The target was a bacteriocin immunity protein from Listeria.

Target sequence: MDLSYYNTKAQLKAATPIITLLAQNLVEENTFGLKKILIAWIDEIELDQKSAISLNELILAISNYLVKNQIRLTKENAILLKKLFEPVCAPI

Starting nanobody binder, numbered sequentially along the chain: QVQLVESGGGVVQPGRSLRLSCAASGFTFFASYLGWYRQAPGKQRELVASIIIDDDTTNYADSVKGRFTISRDNSKNTMYLQMNSLKPEDTAVYYCAKASYTNPERPRYWGQGTQVTVSS

Here is the predicted structure of the unmutated complex.
Amino acid sequence: MDLSYYNTKAQLKAATPIITLLAQNLVEENTFGLKKILIAWIDEIELDQKSAISLNELILAISNYLVKNQIRLTKENAILLKKLFEPVCAPI
Amino acid sequence: QVQLVESGGGVVQPGRSLRLSCAASGFTFFASYLGWYRQAPGKQRELVASIIIDDDTTNYADSVKGRFTISRDNSKNTMYLQMNSLKPEDTAVYYCAKASYTNPERPRYWGQGTQVTVSS
Repeated sequence: MDLSYYNTKAQLKAATPIITLLAQNLVEENTFGLKKILIAWIDEIELDQKSAISLNELILAISNYLVKNQIRLTKENAILLKKLFEPVCAPI
Repeated sequence: QVQLVESGGGVVQPGRSLRLSCAASGFTFFASYLGWYRQAPGKQRELVASIIIDDDTTNYADSVKGRFTISRDNSKNTMYLQMNSLKPEDTAVYYCAKASYTNPERPRYWGQGTQVTVSS
């Protein structure tokens, strides 16, 4: 099995509304570049039901963007980002 | 199930105006790259105008620049084309279309089209 995190249809189905709401909430100019990353991912998933990068790679790209640009998320957006790590299905 | 439904076409005299609507569903409208295309009889389908919904960045074919205006209403998930100073060469079937940011020149989804006829 591939050791990298993989995208299941269930994980994408659960994550996409969260990413969409996060993208909608990014209204500050210093988050503009992050919003474009999220929009491109949403667009790719909606067209092809898969993306060039995994959900984990997207979350890492978000985190790296925030650190590199010294951006602090609102409380609401920090909660949304945290939800992206929650399992889609409970183990057994 | 992406759906794009055009309306507002008709028969008008030269110099008059029409406004086309494209009602969209089945995708995240604010995150979309949309456009209007047209196809005259015996010709290839051509881009008329495009819009990045998020930031309202627009582009126009030279033949319609200054006469046509693309716009959207995010609360209605609807894109518009205001067509002023219509000419007989604007006669065509008009389509709304959805493309990707990575391949904007090849729309993936098309509406059924609405006929615009400009004649005296």

Every structure and every judgment about binding here came from computation, with nothing measured experimentally.

The first variant, D55P in the binder's CDR2, ranked worse than the starting design. D55 had formed a salt bridge with target K36, and with proline the binder could not be placed reliably on the target. Proline removes the charge and restricts the backbone, and either effect may have mattered. The starting sequence remained the working design.

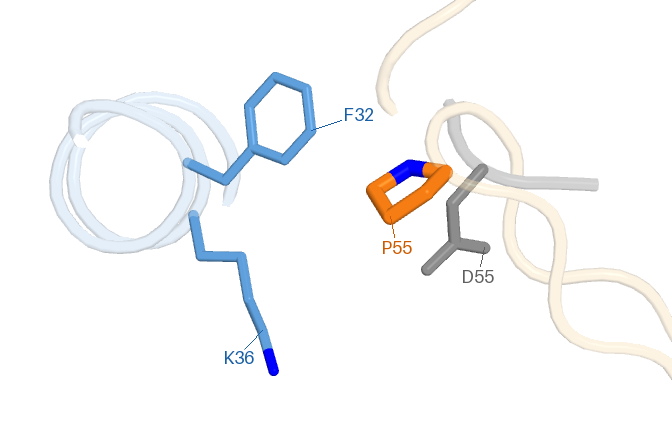
D55P is shown near target F32 and K36, with the old side chain gray, the new one orange and target residues blue. Each close-up shows one of several predicted models, with close polar atoms joined by dashes; the text counts only contacts that most of the models share.

The CDR1 edit F27I was predicted to be harmless but brought no gain, and was not kept. Phenylalanine had only grazed target E46, and isoleucine did the same, suggesting that the aromatic ring contributed little to the interface.

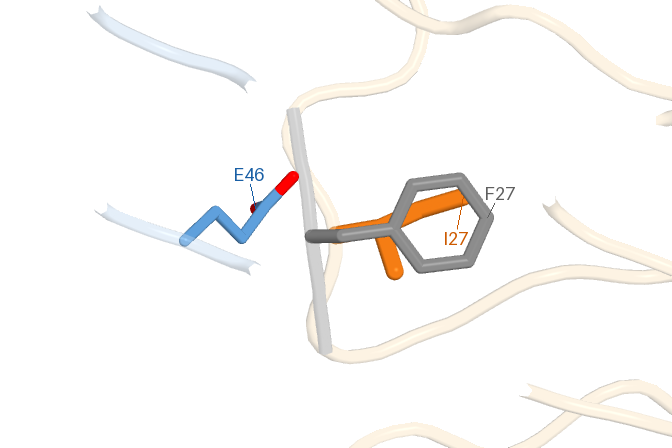
F27I is shown beside target E46.

D54F, in CDR2, was inferior by the score. The aspartate had rested against target K35 and I39 and formed a salt bridge with K35, whereas the phenylalanine variant had no dependable binding arrangement. Losing the charge pair may have contributed, but there were no trustworthy new contacts to show the cause.

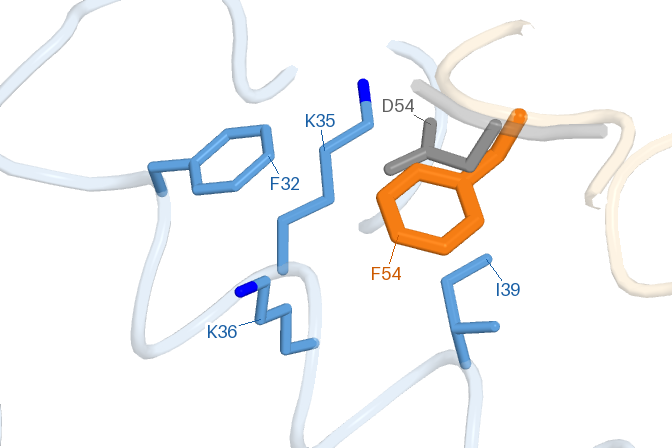
D54F is shown with target F32, K35, K36 and I39.

With F30Y in CDR1, the design ranked far worse. F30 had lain against target T20, A23, Q24 and I39, a partly nonpolar helical surface suited to an aromatic ring. Tyrosine adds only a hydroxyl, yet the prediction no longer settled on a convincing complex. The old contacts alone did not explain so large a drop.

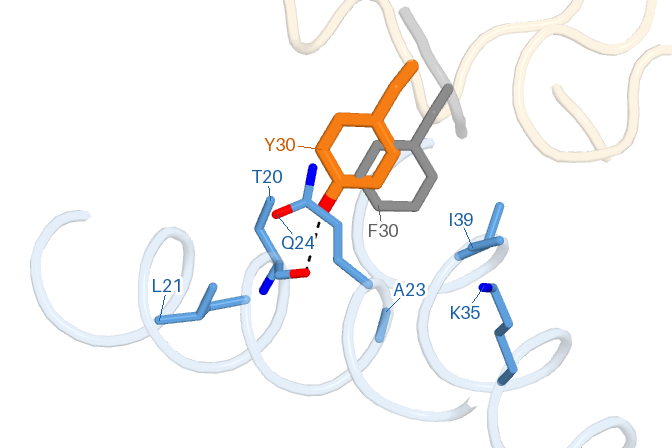
F30Y is shown among target T20, L21, A23, Q24, K35 and I39.

R108Q, in CDR3, left the ranking about the same and was not adopted. Arginine had leaned on target L47 and formed a salt bridge with D48, while glutamine merely brushed L47 and Q49. That bridge was apparently dispensable, as can happen when water competes well for both charges.

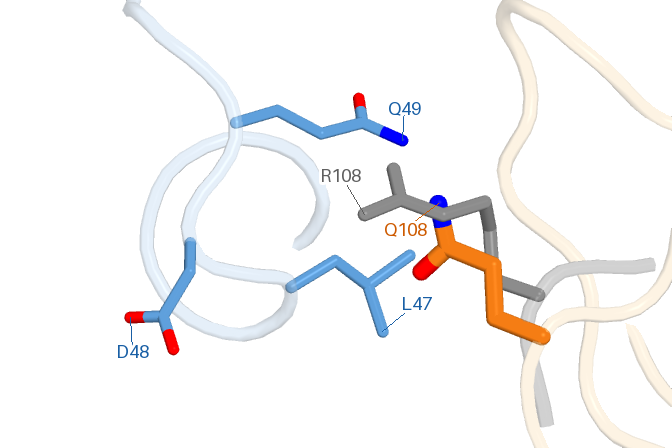
R108Q is shown near target L47, D48 and Q49.

Another CDR3 edit, T102R, was predicted to be helpful. Threonine had made no consistent contact with the target, but arginine formed a salt bridge with target E44. Its length and positive charge probably let the loop use an acidic side chain that threonine had left unengaged. This variant became the working design.

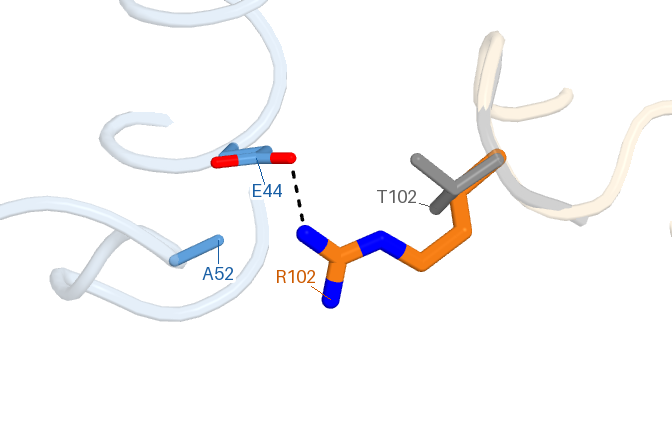
T102R is shown with target E44 and A52.

F30Y, now made alongside R102, ranked worse than the working design. Here phenylalanine had touched target T20, A23 and Q24. Tyrosine kept those contacts, reached I39 and formed a hydrogen bond to K35. These additions did not explain the decline, and they showed that a richer set of contacts need not mean stronger predicted binding.

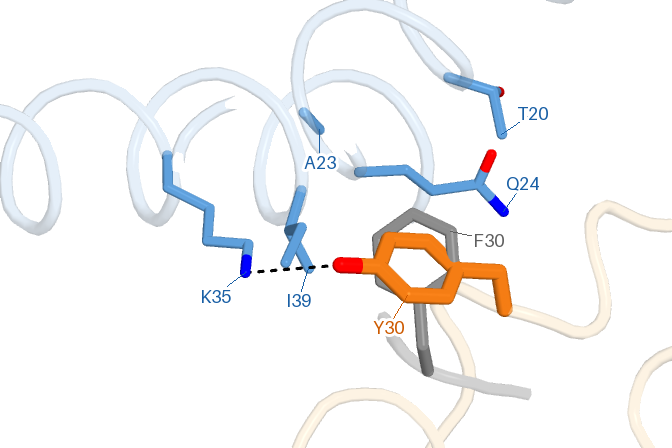
F30Y is shown with target T20, A23, Q24, K35 and I39.

In CDR2, D54W was roughly neutral by the score and was not carried forward. In the working design, D54 lay against target K35 and I39 and formed salt bridges with K35 and K36. Tryptophan rested against all three without pairing charges. Binder D55 also lost its bridge to K36, and binder F30 exchanged contact with target T20 for K35. The broad indole ring may have covered enough surface to offset the lost bridges.

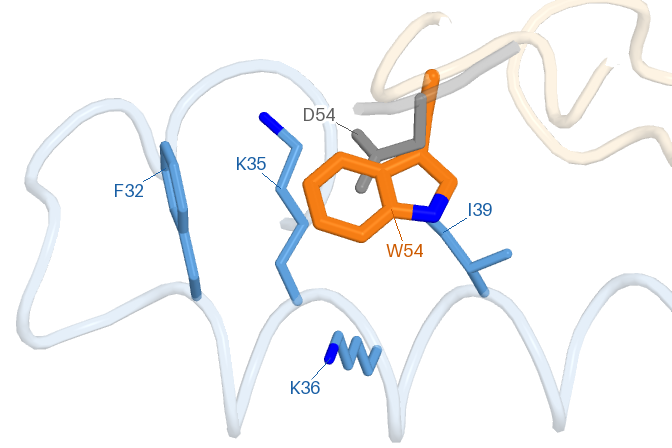
D54W is shown beside target F32, K35, K36 and I39.

The same side chain one position along, D55W, was predicted to be harmful. It traded the salt bridge with target K36 for packing against F32, K35 and K36. Meanwhile, binder A31 lost contact with target I42, and binder D54 stopped packing against K35. Accommodating the large ring may have shifted the neighboring loops at a greater cost than its own contacts repaid.

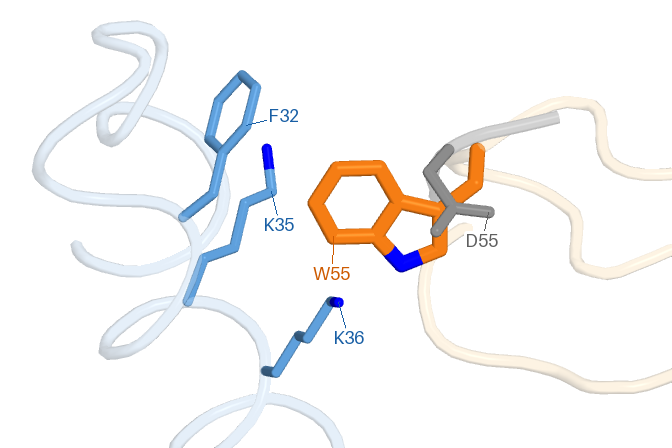
D55W is shown near target F32, K35 and K36.

A variant combining K98L, Y101F and R102E in CDR3 ranked far worse, and no reliable complex emerged. Binder K98 had paired with target D43 and touched L47, while binder R102 had paired with E44. Binder Y101 had lain against target I39 and D43, with a backbone hydrogen bond to D43. Removing both positive charges and adding a negative one beside this acidic patch was a likely cause, although no single edit could be blamed.

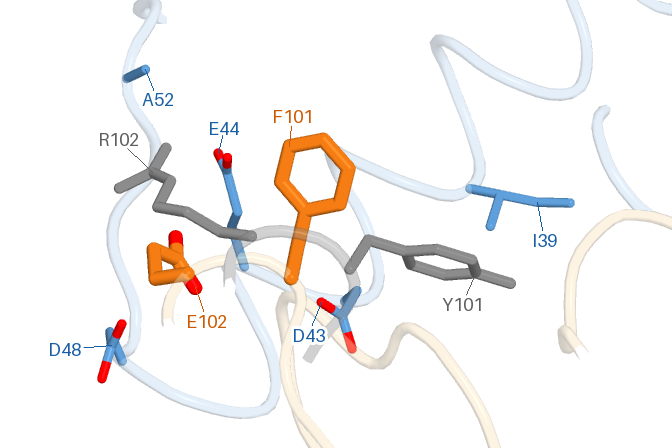
Y101F and R102E are laid onto the earlier design's pose, near target I39, D43, E44, D48 and A52.

Back in CDR2, D54M proved inferior by the score. Methionine lay against target F32, K35, K36 and I39 but could not keep the aspartate's bridges to the lysines. Binder D55 lost its bridge to K36, and binder A31 lost contact with target I42. Because D54W had shed the same bridges without penalty, charge alone seemed an insufficient explanation. The lost A31 contact, also seen with D55W, may have signaled a poorer fit.

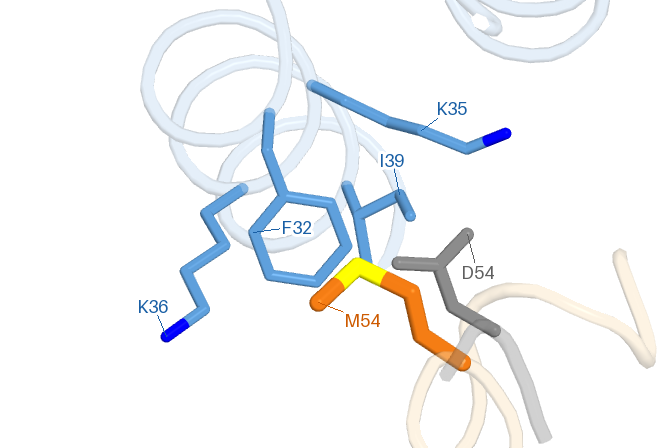
D54M is shown with target F32, K35, K36 and I39.

F30Y and Y33R in CDR1, together with R108H in CDR3, ranked better, and all three entered the working design. Y30 touched target A23, Q24 and I39, where phenylalanine had touched T20, A23 and Q24. Position 33 had no lasting target contact before or after. H108 gave up the arginine's packing against target L47 and its bridge to D48, only skimming L47 and Q49.

Elsewhere, binder Y101 gained a hydrogen bond to target K36 and packing against K36 and A40, while binder D54 let go of K35. The fuller engagement of Y101 may have accounted for the improvement, but no one edit could be credited. F30Y had twice been unfavorable alone, so either its effect depended on its companions or they outweighed it.

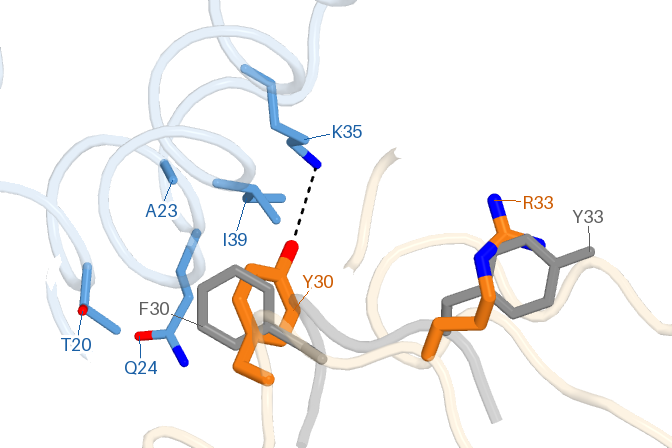
F30Y and Y33R are shown with target T20, A23, Q24, K35 and I39.

The CDR3 edit Y101D was predicted to be very harmful. Tyrosine had spread across target K36, I39, A40 and D43, with a hydrogen bond to K36 and a backbone hydrogen bond to D43. With aspartate, the binder's placement became uncertain. The edit probably hurt both by removing a broad ring from the helical surface and by putting a negative charge near D43.

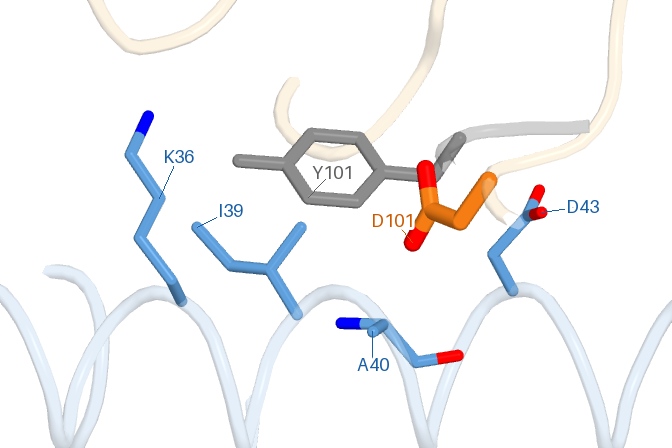
Y101D is laid onto the earlier design's pose, beside target K36, I39, A40 and D43.

T28S, D55S and S100P, one edit in each CDR, gave a variant that was far inferior by the score. S28 kept the threonine's hydrogen bonds to target E46 but, lacking its methyl group, no longer touched I42. S55 lost the bridge to target K36. P100 grazed target D43 and L47, much as serine had, but missed Q49. Binder D54 also lost its bridge to K36, and binder Y101 lost its hold on the same lysine. This broad retreat from K36 may have driven the drop, though the edits' separate effects were unresolved.

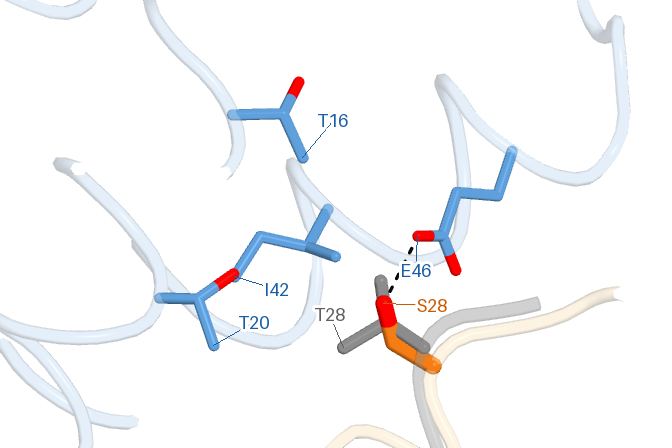
T28S is shown near target T16, T20, I42 and E46.

On its own, S100H in CDR3 was superior by the score and joined the working design. Serine had made only glancing contact with target D43, L47 and Q49. Histidine settled against Q49, in a target loop, and formed a hydrogen bond with it. A larger side chain with polar ring nitrogens plausibly suited the glutamine's amide.

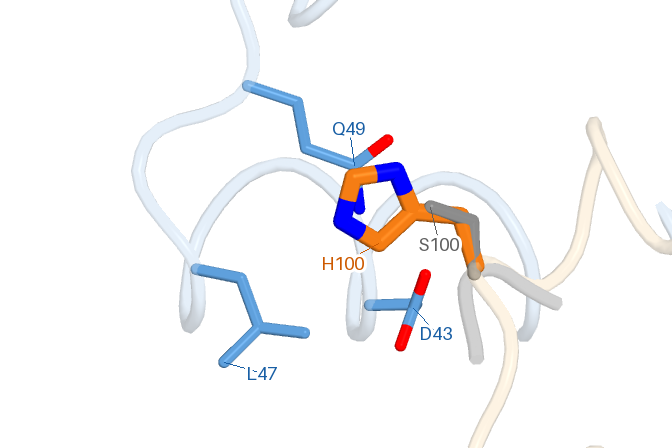
S100H is shown with target D43, L47 and Q49.

Editing that position again, H100I, made the design rank worse. Isoleucine still lay against target Q49, but its nonpolar side chain could not keep the hydrogen bond. Binder R102 also lost contact with target A40, while binder Y30 gained a hydrogen bond to target K35. The comparison suggested that histidine's polarity mattered as well as its size, and H100 stayed.

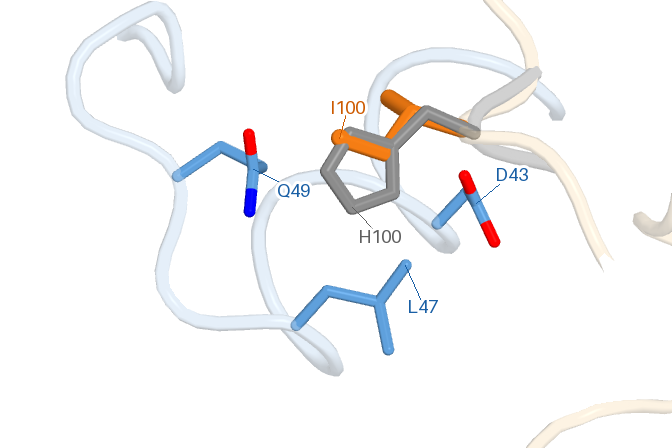
H100I is shown beside target D43, L47 and Q49.

D54S in CDR2 ranked about level with the working design and was not retained. Aspartate had bridged to target K36 and rested on I39, whereas serine only brushed I39. Binder D55 and Y101 also lost their contacts with K36, while binder H100 gained packing against target L47. That gain may have compensated, or the K36 contacts may have been worth less than they appeared.

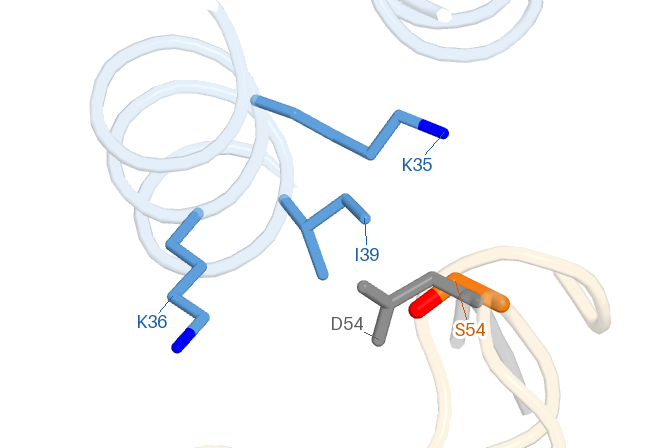
D54S is shown near target K35, K36 and I39.

The best design overall carried F30Y, Y33R, S100H, T102R and R108H. It ranked far better than the start, and its interface was predicted with moderate confidence.

Final sequence: QVQLVESGGGVVQPGRSLRLSCAASGFTFYASRLGWYRQAPGKQRELVASIIIDDDTTNYADSVKGRFTISRDNSKNTMYLQMNSLKPEDTAVYYCAKAHYRNPERPHYWGQGTQVTVSS

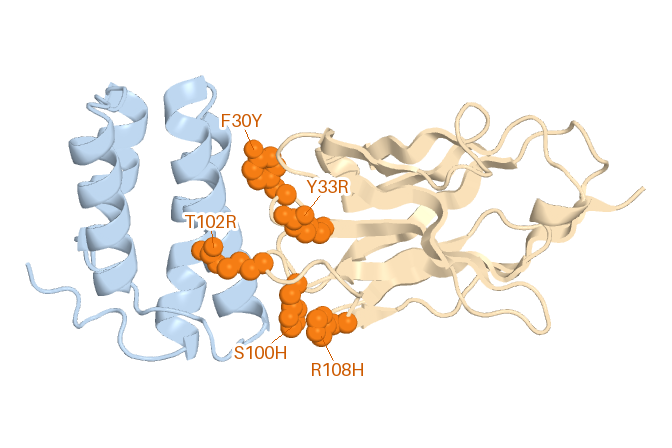
The whole final complex is shown with the target pale blue, the binder pale orange and side chains that differ from the start as orange spheres.

Against this target, the predictions favored a CDR3 with positive side chains at binder positions 98 and 102, facing target D43 and E44. They also favored tyrosine at 101 lying across target K36, I39, A40 and D43, and a side chain at 100 that could both pack and hydrogen bond with target Q49, as histidine did. T102R and S100H were the only gains isolated by single edits. In CDR1, T28 supplied hydrogen bonds to target E46 and contact with I42, A31 fitted against target I39 and I42, and an aromatic ring at 30 covered target Q24 and I39. Tyrosine at 30 was favored only in company with Y33R and R108H. Binder Y109 rested on target L47 but was never varied.

In CDR2, the predictions favored keeping D55 near target K36, although its salt bridge was sometimes lost without penalty. Binder position 54 accepted tryptophan or serine but not phenylalanine or methionine, in the designs where each was tried, and positions 27 and 108 tolerated their edits. The changes to avoid were proline or tryptophan at 55, isoleucine in place of H100, and negative charge in CDR3 opposite the target's acidic patch.